Designing an antibody against Bacteroidota ZapA

How can an antibody grip a surface where charged and greasy side chains lie side by side? This site on the cell division protein ZapA spans strands and a helix, mixing lysine, arginine and glutamate with leucine, isoleucine and tryptophan. Every structure and every effect on binding described here is computed, not measured.

The target sequence: MNEKLAIKLKVLERTYPLRIEWNEEEKLREAAKRINDLVLRFKEHYADKDNQDLLTMACLQFASKVLDLETKQEQNNVEKHIDALCEDLDEFLKLNQ

The starting antibody Fv: VH: QVQLVQSGAEVKKPGSSVKVSCKASGGSIRDGTFSWVRQAPGQGLEWMGWIDPEFGFTNYAQKFQGRVIITADESSNTAYMELNSLKSEDTAVYYCAKTEDEEDEYGIIAFNGKLDIWGQGTMVTVSS VL: DIVLTQTPLSLPVSLGDQASISCRSSQSVRQSYGYTFFHWYLQKPGQSPKLLIYKVSNRASGVPDRFSGSGSGTDFTLKISRVEAEDLGVYFCSQVSYNERVTFGAGTKLELK

Modelled complex:
């Protein structure tokens, strides 16, 4: 609790040192699994690419998905605003006959 | 197949320092974590600290913080433990022990404290 | 630091007996994504400790199936179904805390009556 965990993450043939909060361990493990699974799929499909290329491809895919999710969240927020305005307008119209 | 061979017994005076070596063979020191554990005569086991030689991470038991220095030399495949300001109660057999790195299904390697390879022990006697 | 309390401290047996050693921790031991970092060691006279059981219930290489480990949370147990002469010695439990520090129990001496 007063110290971070010292762990190592292996991706392809390289190991990376990390210091993390112990309560973030579950999230890190899931992220690591998704990265490792995707990079392995790319390696099987693009056998001639080096490890930097494979990691860059994985980063682009995850970044694109984050952008898609952010766009969807913004659209949902606008829809909630519109729904609230429509409810307010309906309330107003009832009061004016 | 990995074996740990420690340096020989030492007799020390109070207030001095001791440095015990632990040489690995049959595997690289880089592929695991090294712990130092001591055992006073007729007593149980007391963990002192560990080192990850690959990245130089160390962690020391609170009791030994400030007195113990654990190091590793990859070129000689040897781990070291230095204990300073020796007292008579530091008389003990000092063991090195290795935890081999185990990657889990997520690609994570974390210290799990599984001490599966032990050195033969080094007797350090502190007497005036 | 987490304190491990072993009971009994001395366990006299006859060969062929069942034996059970308890280890209780002062706090829950570290659990990392389904793994509990709790281990058992056997130290025979004049020898270094040897790993016996790791991660609660997994037998180390070469350890006979008469040894079994169990437990969760704060309570852990080592059982020997039929004690043999080679099993005599001192048994230590150990754990790894969330600050990555190791502690051991005080030991349980398994000895002949």
């Amino acid at each position: 609790m007063n110290e971070k965990l010292a762990i190592k993450l292996k991706v392809l043939e390289r190991t990376y040192p990390l210091r993390i909060e112990w309560n973030e361990e579950e999230k890190l493990r899931e992220a690591a699994k998704r990265i490792n699974d995707l990079v392995l799929r790319f390696k099987e499909h693009y056998a001639d690419k080096d490890n930097q290329d494979l990691l860059t491809m994985a980063c682009l895919q995850f970044a694109s998905k984050v952008l898609d999710l952010e766009t969807k969240q913004e659209q949902n927020n606008v829809e909630k605003h519109i729904d609230a305005l429509c409810e307010d307008l309906d309330e107003f119209l009832k009061l004016n006959q | 197949q990995v074996q740990l061979v420690q340096s020989g017994a030492e007799v020390k005076k109070p207030g001095s320092s001791v440095k015990v070596s632990c040489k690995a063979s049959g595997g690289s020191i880089r592929d695991g974590t090294f712990s130092w554990v001591r055992q006073a005569p007729g007593q149980g086991l007391e963990w002192m600290g560990w080192i990850d030689p690959e990245f130089g991470f160390t962690n020391y038991a609170q009791k030994f913080q400030g007195r113990v220095i654990i190091t590793a030399d990859e070129s000689s495949n040897t781990a070291y433990m230095e204990l300073n300001s020796l007292k008579s109660e530091d008389t003990a057999v000092y063991y090195c022990a290795k935890t081999e790195d185990e990657e889990d299904e997520y690609g994570i390697i974390a210290f799990n404290g599984k001490l599966d390879i032990w050195g033969q022990g080094t007797m350090v006697t502190v007497s005036s | 630091d987490i304190v491990l309390t072993q009971t009994p401290l001395s366990l006299p047996v006859s060969l062929g007996d069942q034996a059970s050693i308890s280890c209780r921790s002062s706090q829950s031991v570290r659990q990392s994504y389904g793994y509990t970092f709790f281990h058992w060691y056997l130290q025979k006279p004049g020898q270094s400790p040897k790993l016996l059981i790791y991660k609660v219930s997994n037998r180390a290489s070469g350890v006979p199936d008469r040894f079994s480990g169990s437990g969760s949370g704060t309570d852990f147990t080592l059982k020997i179904s039929r004690v043999e002469a080679e099993d005599l010695g001192v048994y230590f439990c150990s754990q790894v805390s969330y600050n990555e520090r190791v502690t051991f129990g005080a030991g349980t001496k398994l000895e002949l009556k």

H: and L: mark the antibody's heavy and light chains, each numbered sequentially, and unprefixed residues belong to the target. Each variant is built on and compared with the template, the best design so far.

If the template acquires H:F57W and H:Y106D, which way does predicted binding move? H:F57 in CDR-H2 touches A6 and P17, while H:Y106 in CDR-H3 lies against R29 and K33 and makes a backbone hydrogen bond to N36. Probably nowhere, so the template stays. Tryptophan also reaches I7, K8 and R19, and aspartate gives up K33 and N36 but forms a salt bridge with R29. Gains and losses may cancel.

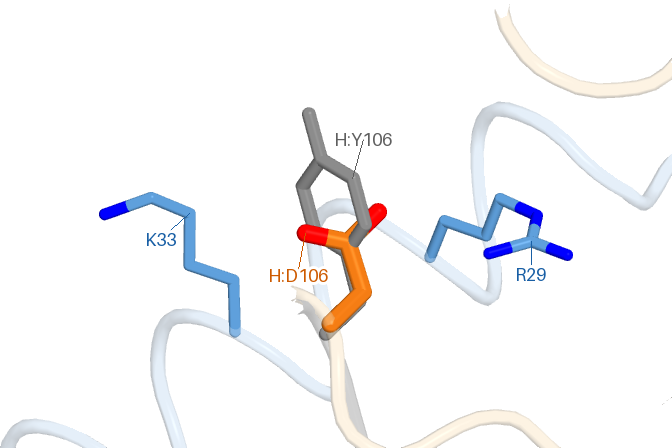
H:Y106D near R29 and K33, with the old side chain gray, the new one orange and target residues blue. Only one of the repeated predictions is pictured each time, with dashes for its possible hydrogen bonds; the text follows the consensus of the predictions, so the two can differ.

What happens when the binder carries L:R30V and L:E100F? L:R30 in CDR-L1 touches L5, and L:E100 in CDR-L3 touches L5 and A6, hydrogen bonding to the A6 backbone. Predicted binding improves greatly, and this becomes the template. Valine makes no steady contact, while phenylalanine settles against L5 and I7. Removing charges from beside this hydrophobic patch plausibly helps, though neither substitution can be credited alone.

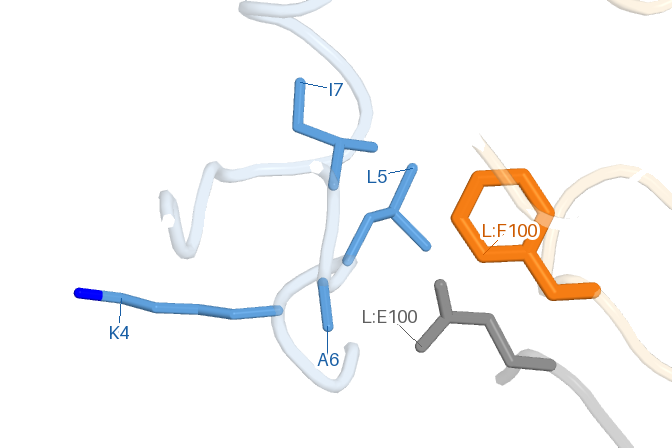
L:E100F near L5, A6 and I7.

How would you rate H:F55V with L:F100Q? H:F55 in CDR-H2 covers K8, T15 and P17, and L:F100 rests on L5 and I7. Neutral, most likely, and neither is kept. Valine loses T15, while glutamine trades I7 for A6 and restores the backbone hydrogen bond without a charge. That bond may offset the lost packing.

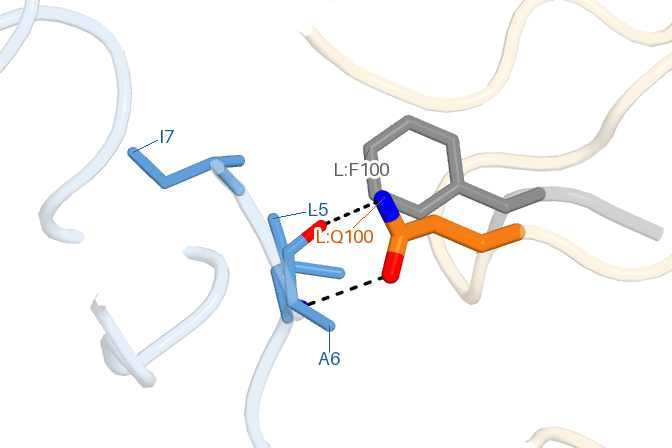
L:F100Q near L5, A6 and I7.

True or false: H:F55V with L:Y33F strengthens predicted binding? H:F55 covers K8, T15 and P17, and L:Y33 in CDR-L1 leans on E25 and R29. False; it weakens, and the template stays. Valine keeps only P17. L:F33 reaches I7 and makes a backbone hydrogen bond to E25, but R29 loses its contacts with this position, H:D104 and H:I108. Thinner coverage of both strand and helix may be the cost.

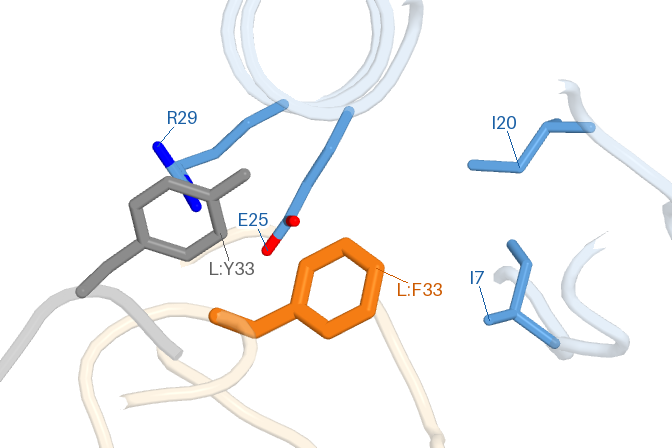
L:Y33F near I7, E25 and R29, with the old binder laid onto the new pose.

Suppose the template takes H:F57H and H:I108F: which way does binding go? H:F57 touches A6, P17 and R19, and H:I108 in CDR-H3 sits among I7, L9 and R29. Downward, the prediction says, so both are dropped. Histidine loses R19, while phenylalanine adds L28 and A32. More contact need not mean a better fit: the ring may crowd the space between strand and helix, or the more polar histidine may be responsible.

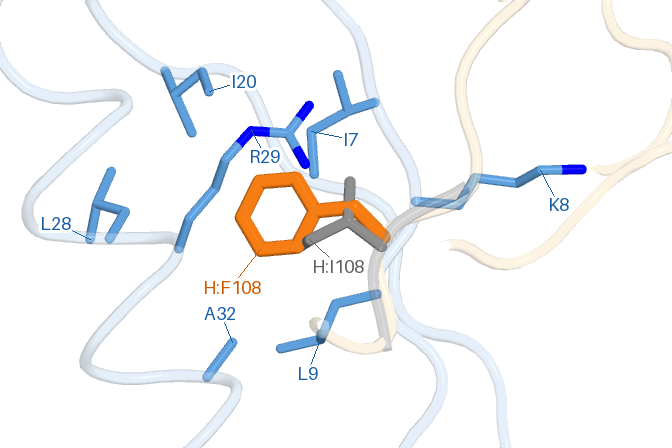
H:I108F near I7, L9, L28, R29 and A32.

What do L:V30R and L:Y33F do to binding? L:V30 has no steady partner, and L:Y33 leans on E25 and R29. Binding probably stays level, and the template is unchanged. Arginine forms a salt bridge with E25, while phenylalanine touches E26 and R29. An exposed salt bridge may barely repay the cost of displacing water.

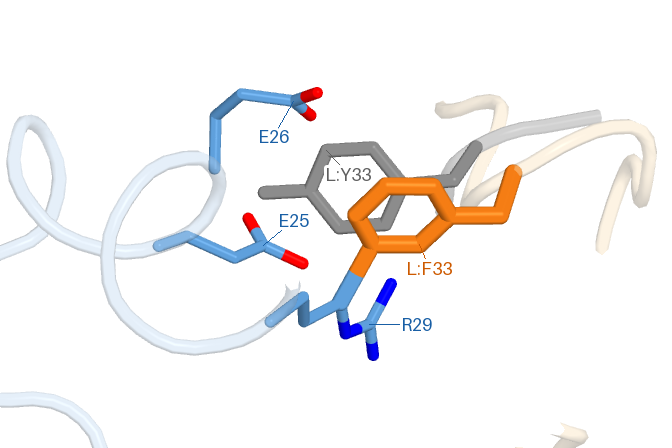
L:Y33F near E25, E26 and R29.

How does L:Y33F rate alongside L:N99G? L:Y33 contacts E25 and R29, and L:N99 in CDR-L3 only grazes L5. The pair is predicted to be harmful and is set aside. Phenylalanine adds I7 and backbone hydrogen bonds to E25 and R29, while glycine makes no steady contact. The new contacts do not explain the decline, though glycine could loosen its loop.

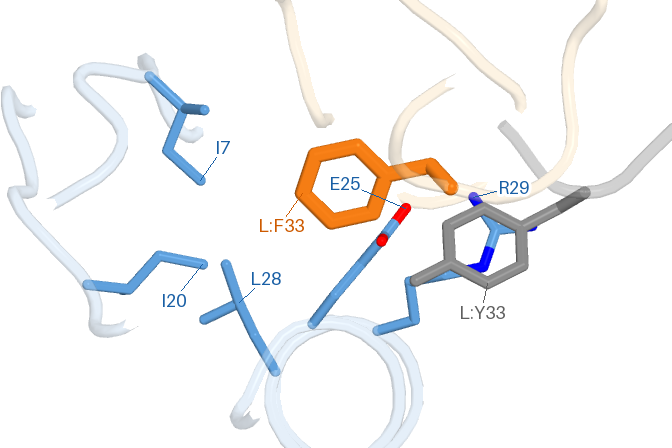
L:Y33F near I7, E25, L28 and R29, with the old binder laid onto the new pose.

True or false: L:S32H with L:Y33F strengthens predicted binding? L:S32 in CDR-L1 has no steady contact in this template, and L:Y33 touches E25 and R29. True, and both are carried forward. Histidine touches and hydrogen bonds to E25, phenylalanine again gains I7 and backbone bonds to E25 and R29, and L:V30 meets W22. Losing the hydroxyl may let the ring sit nearer I7, but L:Y33F brings no gain with its earlier partners, so the histidine or the pairing probably matters.

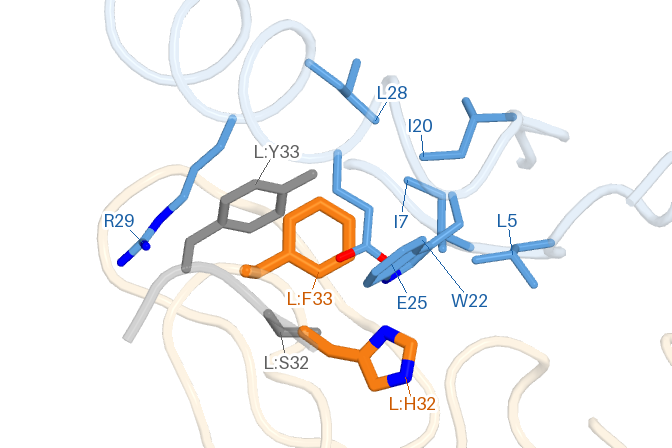
L:S32H and L:Y33F near I7, W22, E25 and R29, with the old binder laid onto the new pose.

If this template acquires H:F55V and L:F100Q, where does binding head? The outgoing rings cover K8, T15 and P17, and L5 and I7, respectively. Downward, most likely, so the template stands. Valine again loses T15 and glutamine bonds to the A6 backbone, while L:H32 lets go of E25. This pair was neutral earlier, so its effect seems to depend on the surrounding loops.

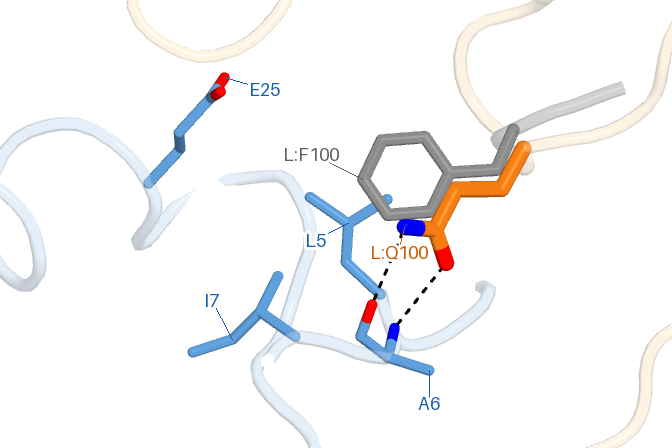
L:F100Q near L5, A6, I7 and E25.

What happens with H:Y106D and L:F100M? H:Y106 lies against R29 and K33 with its backbone bond to N36, and L:F100 touches L5 and I7. Predicted binding deteriorates, and neither is kept. Aspartate retains those partners but forms no salt bridge, and methionine touches only L5. Both presumably cover less surface than the rings, with little compensation.

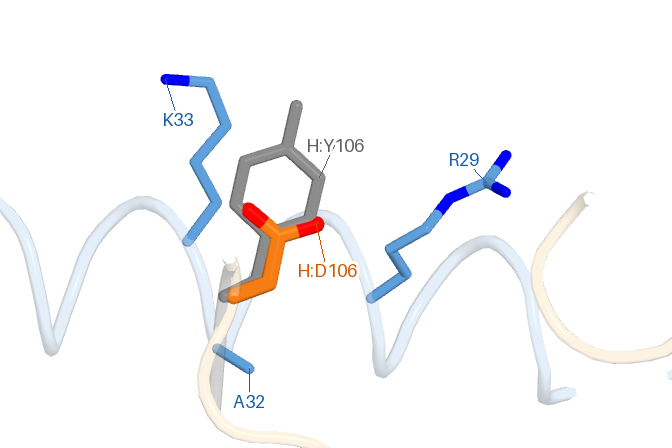
H:Y106D near R29, A32 and K33.

How would you rate L:V30R with L:F100Q? L:V30 now touches W22, and L:F100 rests on L5 and I7. Harmful to predicted binding, so the template stays. Arginine touches W22 without a salt bridge, and glutamine keeps L5 and bonds to the A6 backbone. L:H32 and L:F33 both lose their hydrogen bonds to E25, suggesting that the long, charged arginine may unsettle this version of CDR-L1.

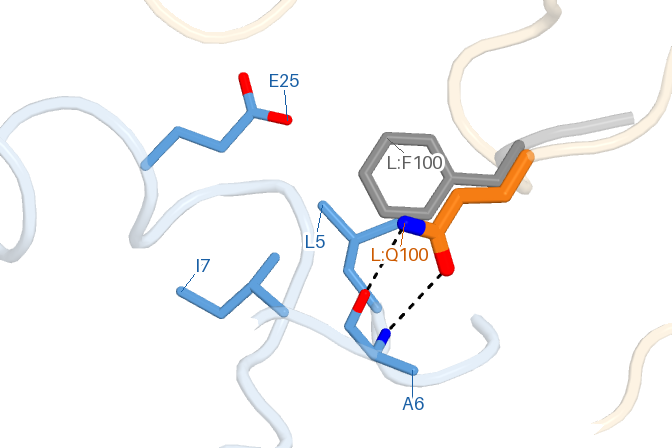
L:F100Q near L5, A6, I7 and E25.

True or false: H:Y106E with L:F100M strengthens predicted binding? H:Y106 contacts R29, K33 and N36, and L:F100 contacts L5 and I7. False; it weakens sharply, and both are discarded. Glutamate keeps the tyrosine's partners without a salt bridge, and methionine loses I7. Nearby positive charges evidently do not guarantee that an acid will help. The contacts do not explain why glutamate fares worse than aspartate with the same methionine.

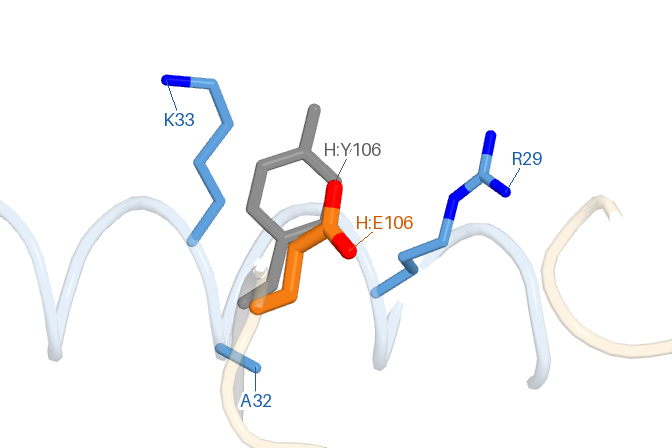
H:Y106E near R29, A32 and K33.

Were the template to gain H:E54L and L:Y98W, which way would binding move? H:E54 in CDR-H2 forms a salt bridge with K8, and L:Y98 in CDR-L3 touches W22. It is predicted to stay flat, so the template remains. Leucine finds no steady partner, while tryptophan spreads over M1, E3, L5 and W22. Either the added packing offsets the lost bridge, or neither matters much.

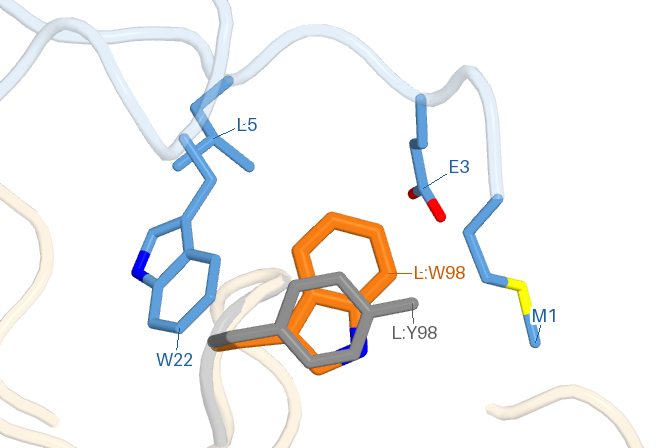
L:Y98W near M1, E3, L5 and W22.

What follows when the binder carries H:D52R and H:E103I? H:D52 in CDR-H2 and H:E103 in CDR-H3 form salt bridges with K8 and K10, respectively. Predicted binding deteriorates severely, and the template stays. The variant has no reliable pose, so its contacts cannot be read. A likely cause is putting a positive charge beside K8 while removing the acid that partners K10.

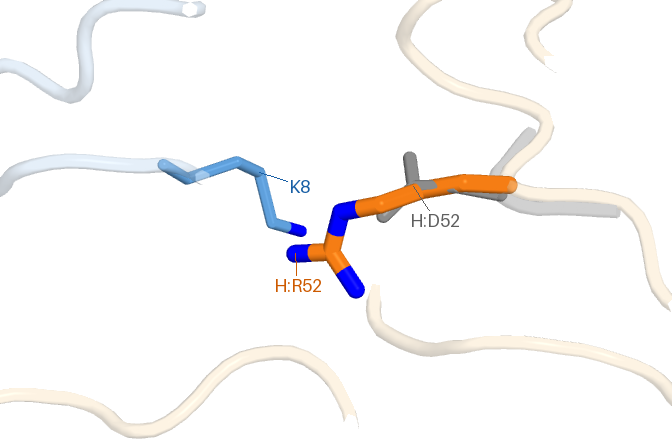
H:D52R near K8, with the variant laid onto the earlier design's pose.

How does H:D104L with L:F100Q rate? H:D104 in CDR-H3 forms a salt bridge with R29, and L:F100 rests on L5 and I7. Beneficial, most likely, and this becomes the template. Leucine makes no steady contact, but H:E105 takes over the bridge to R29. Glutamine bonds to the A6 backbone, and L:H32 again leaves E25. Since L:F100Q brings no gain with other partners, the rearrangement around H:L104 may be what helps, though no variant isolates it.

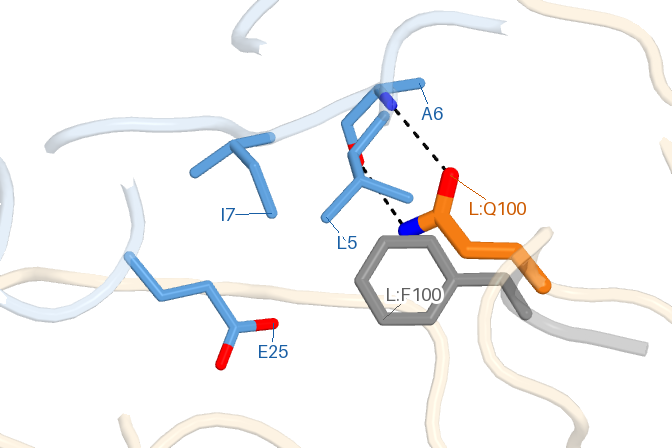
L:F100Q near L5, A6, I7 and E25.

True or false: H:Y106R with H:I109F strengthens predicted binding? H:Y106 covers R29, A32 and K33 and bonds to N36, while H:I109 in CDR-H3 touches K8 and pairs with its backbone. False; it falls steeply, and neither is kept. Arginine keeps N36 and forms a salt bridge with D37 but abandons its other partners. Phenylalanine keeps the backbone bond but shifts its packing to K10. Lost packing and repulsion from R29 and K33 may outweigh the new bridge.

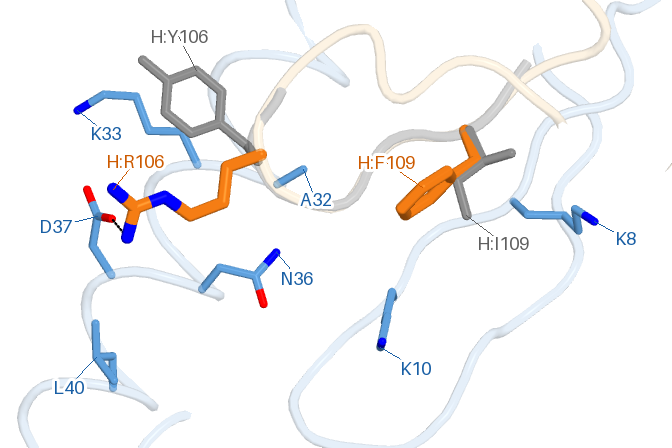
H:Y106R and H:I109F near K8, K10, K33, N36 and D37.

The best design overall carries H:D104L, L:R30V, L:S32H, L:Y33F and L:E100Q. It has a confidently modelled interface and is predicted to bind far better than the start.

Its sequence: VH: QVQLVQSGAEVKKPGSSVKVSCKASGGSIRDGTFSWVRQAPGQGLEWMGWIDPEFGFTNYAQKFQGRVIITADESSNTAYMELNSLKSEDTAVYYCAKTEDEELEYGIIAFNGKLDIWGQGTMVTVSS VL: DIVLTQTPLSLPVSLGDQASISCRSSQSVVQHFGYTFFHWYLQKPGQSPKLLIYKVSNRASGVPDRFSGSGSGTDFTLKISRVEAEDLGVYFCSQVSYNQRVTFGAGTKLELK

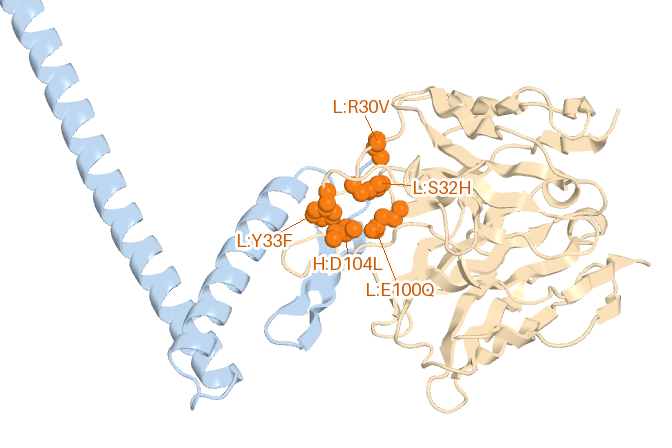
The whole final complex, with the target pale blue, the binder pale orange and side chains that differ from the start as orange spheres.

What does this target want from a binder? Along the strands, the predictions favor acids around K8, supplied by H:D52, H:E54 and H:D101, although H:E54 can be traded away alongside L:Y98W. H:G107 and H:I109 pair with the backbone of K10 and K8, and aromatic H:F55 and H:F57 cover P17 and its surroundings. Along the helix, they favor tyrosine at H:106, isoleucine at H:108 and an acid, here H:E105, for R29.

On the light chain, they favor valine at L:30 and an aromatic at L:98 beside W22, L:H32 together with L:F33 around W22, E25 and I7, and uncharged glutamine or phenylalanine at L:100 against L5.

The predictions argue against a positive charge beside K8 combined with loss of the acid at H:103. Charged residues at H:106, valine at H:55 and methionine at L:100 never appear in an improved variant. Because every substitution comes with a partner, these preferences are best read as applying to combinations.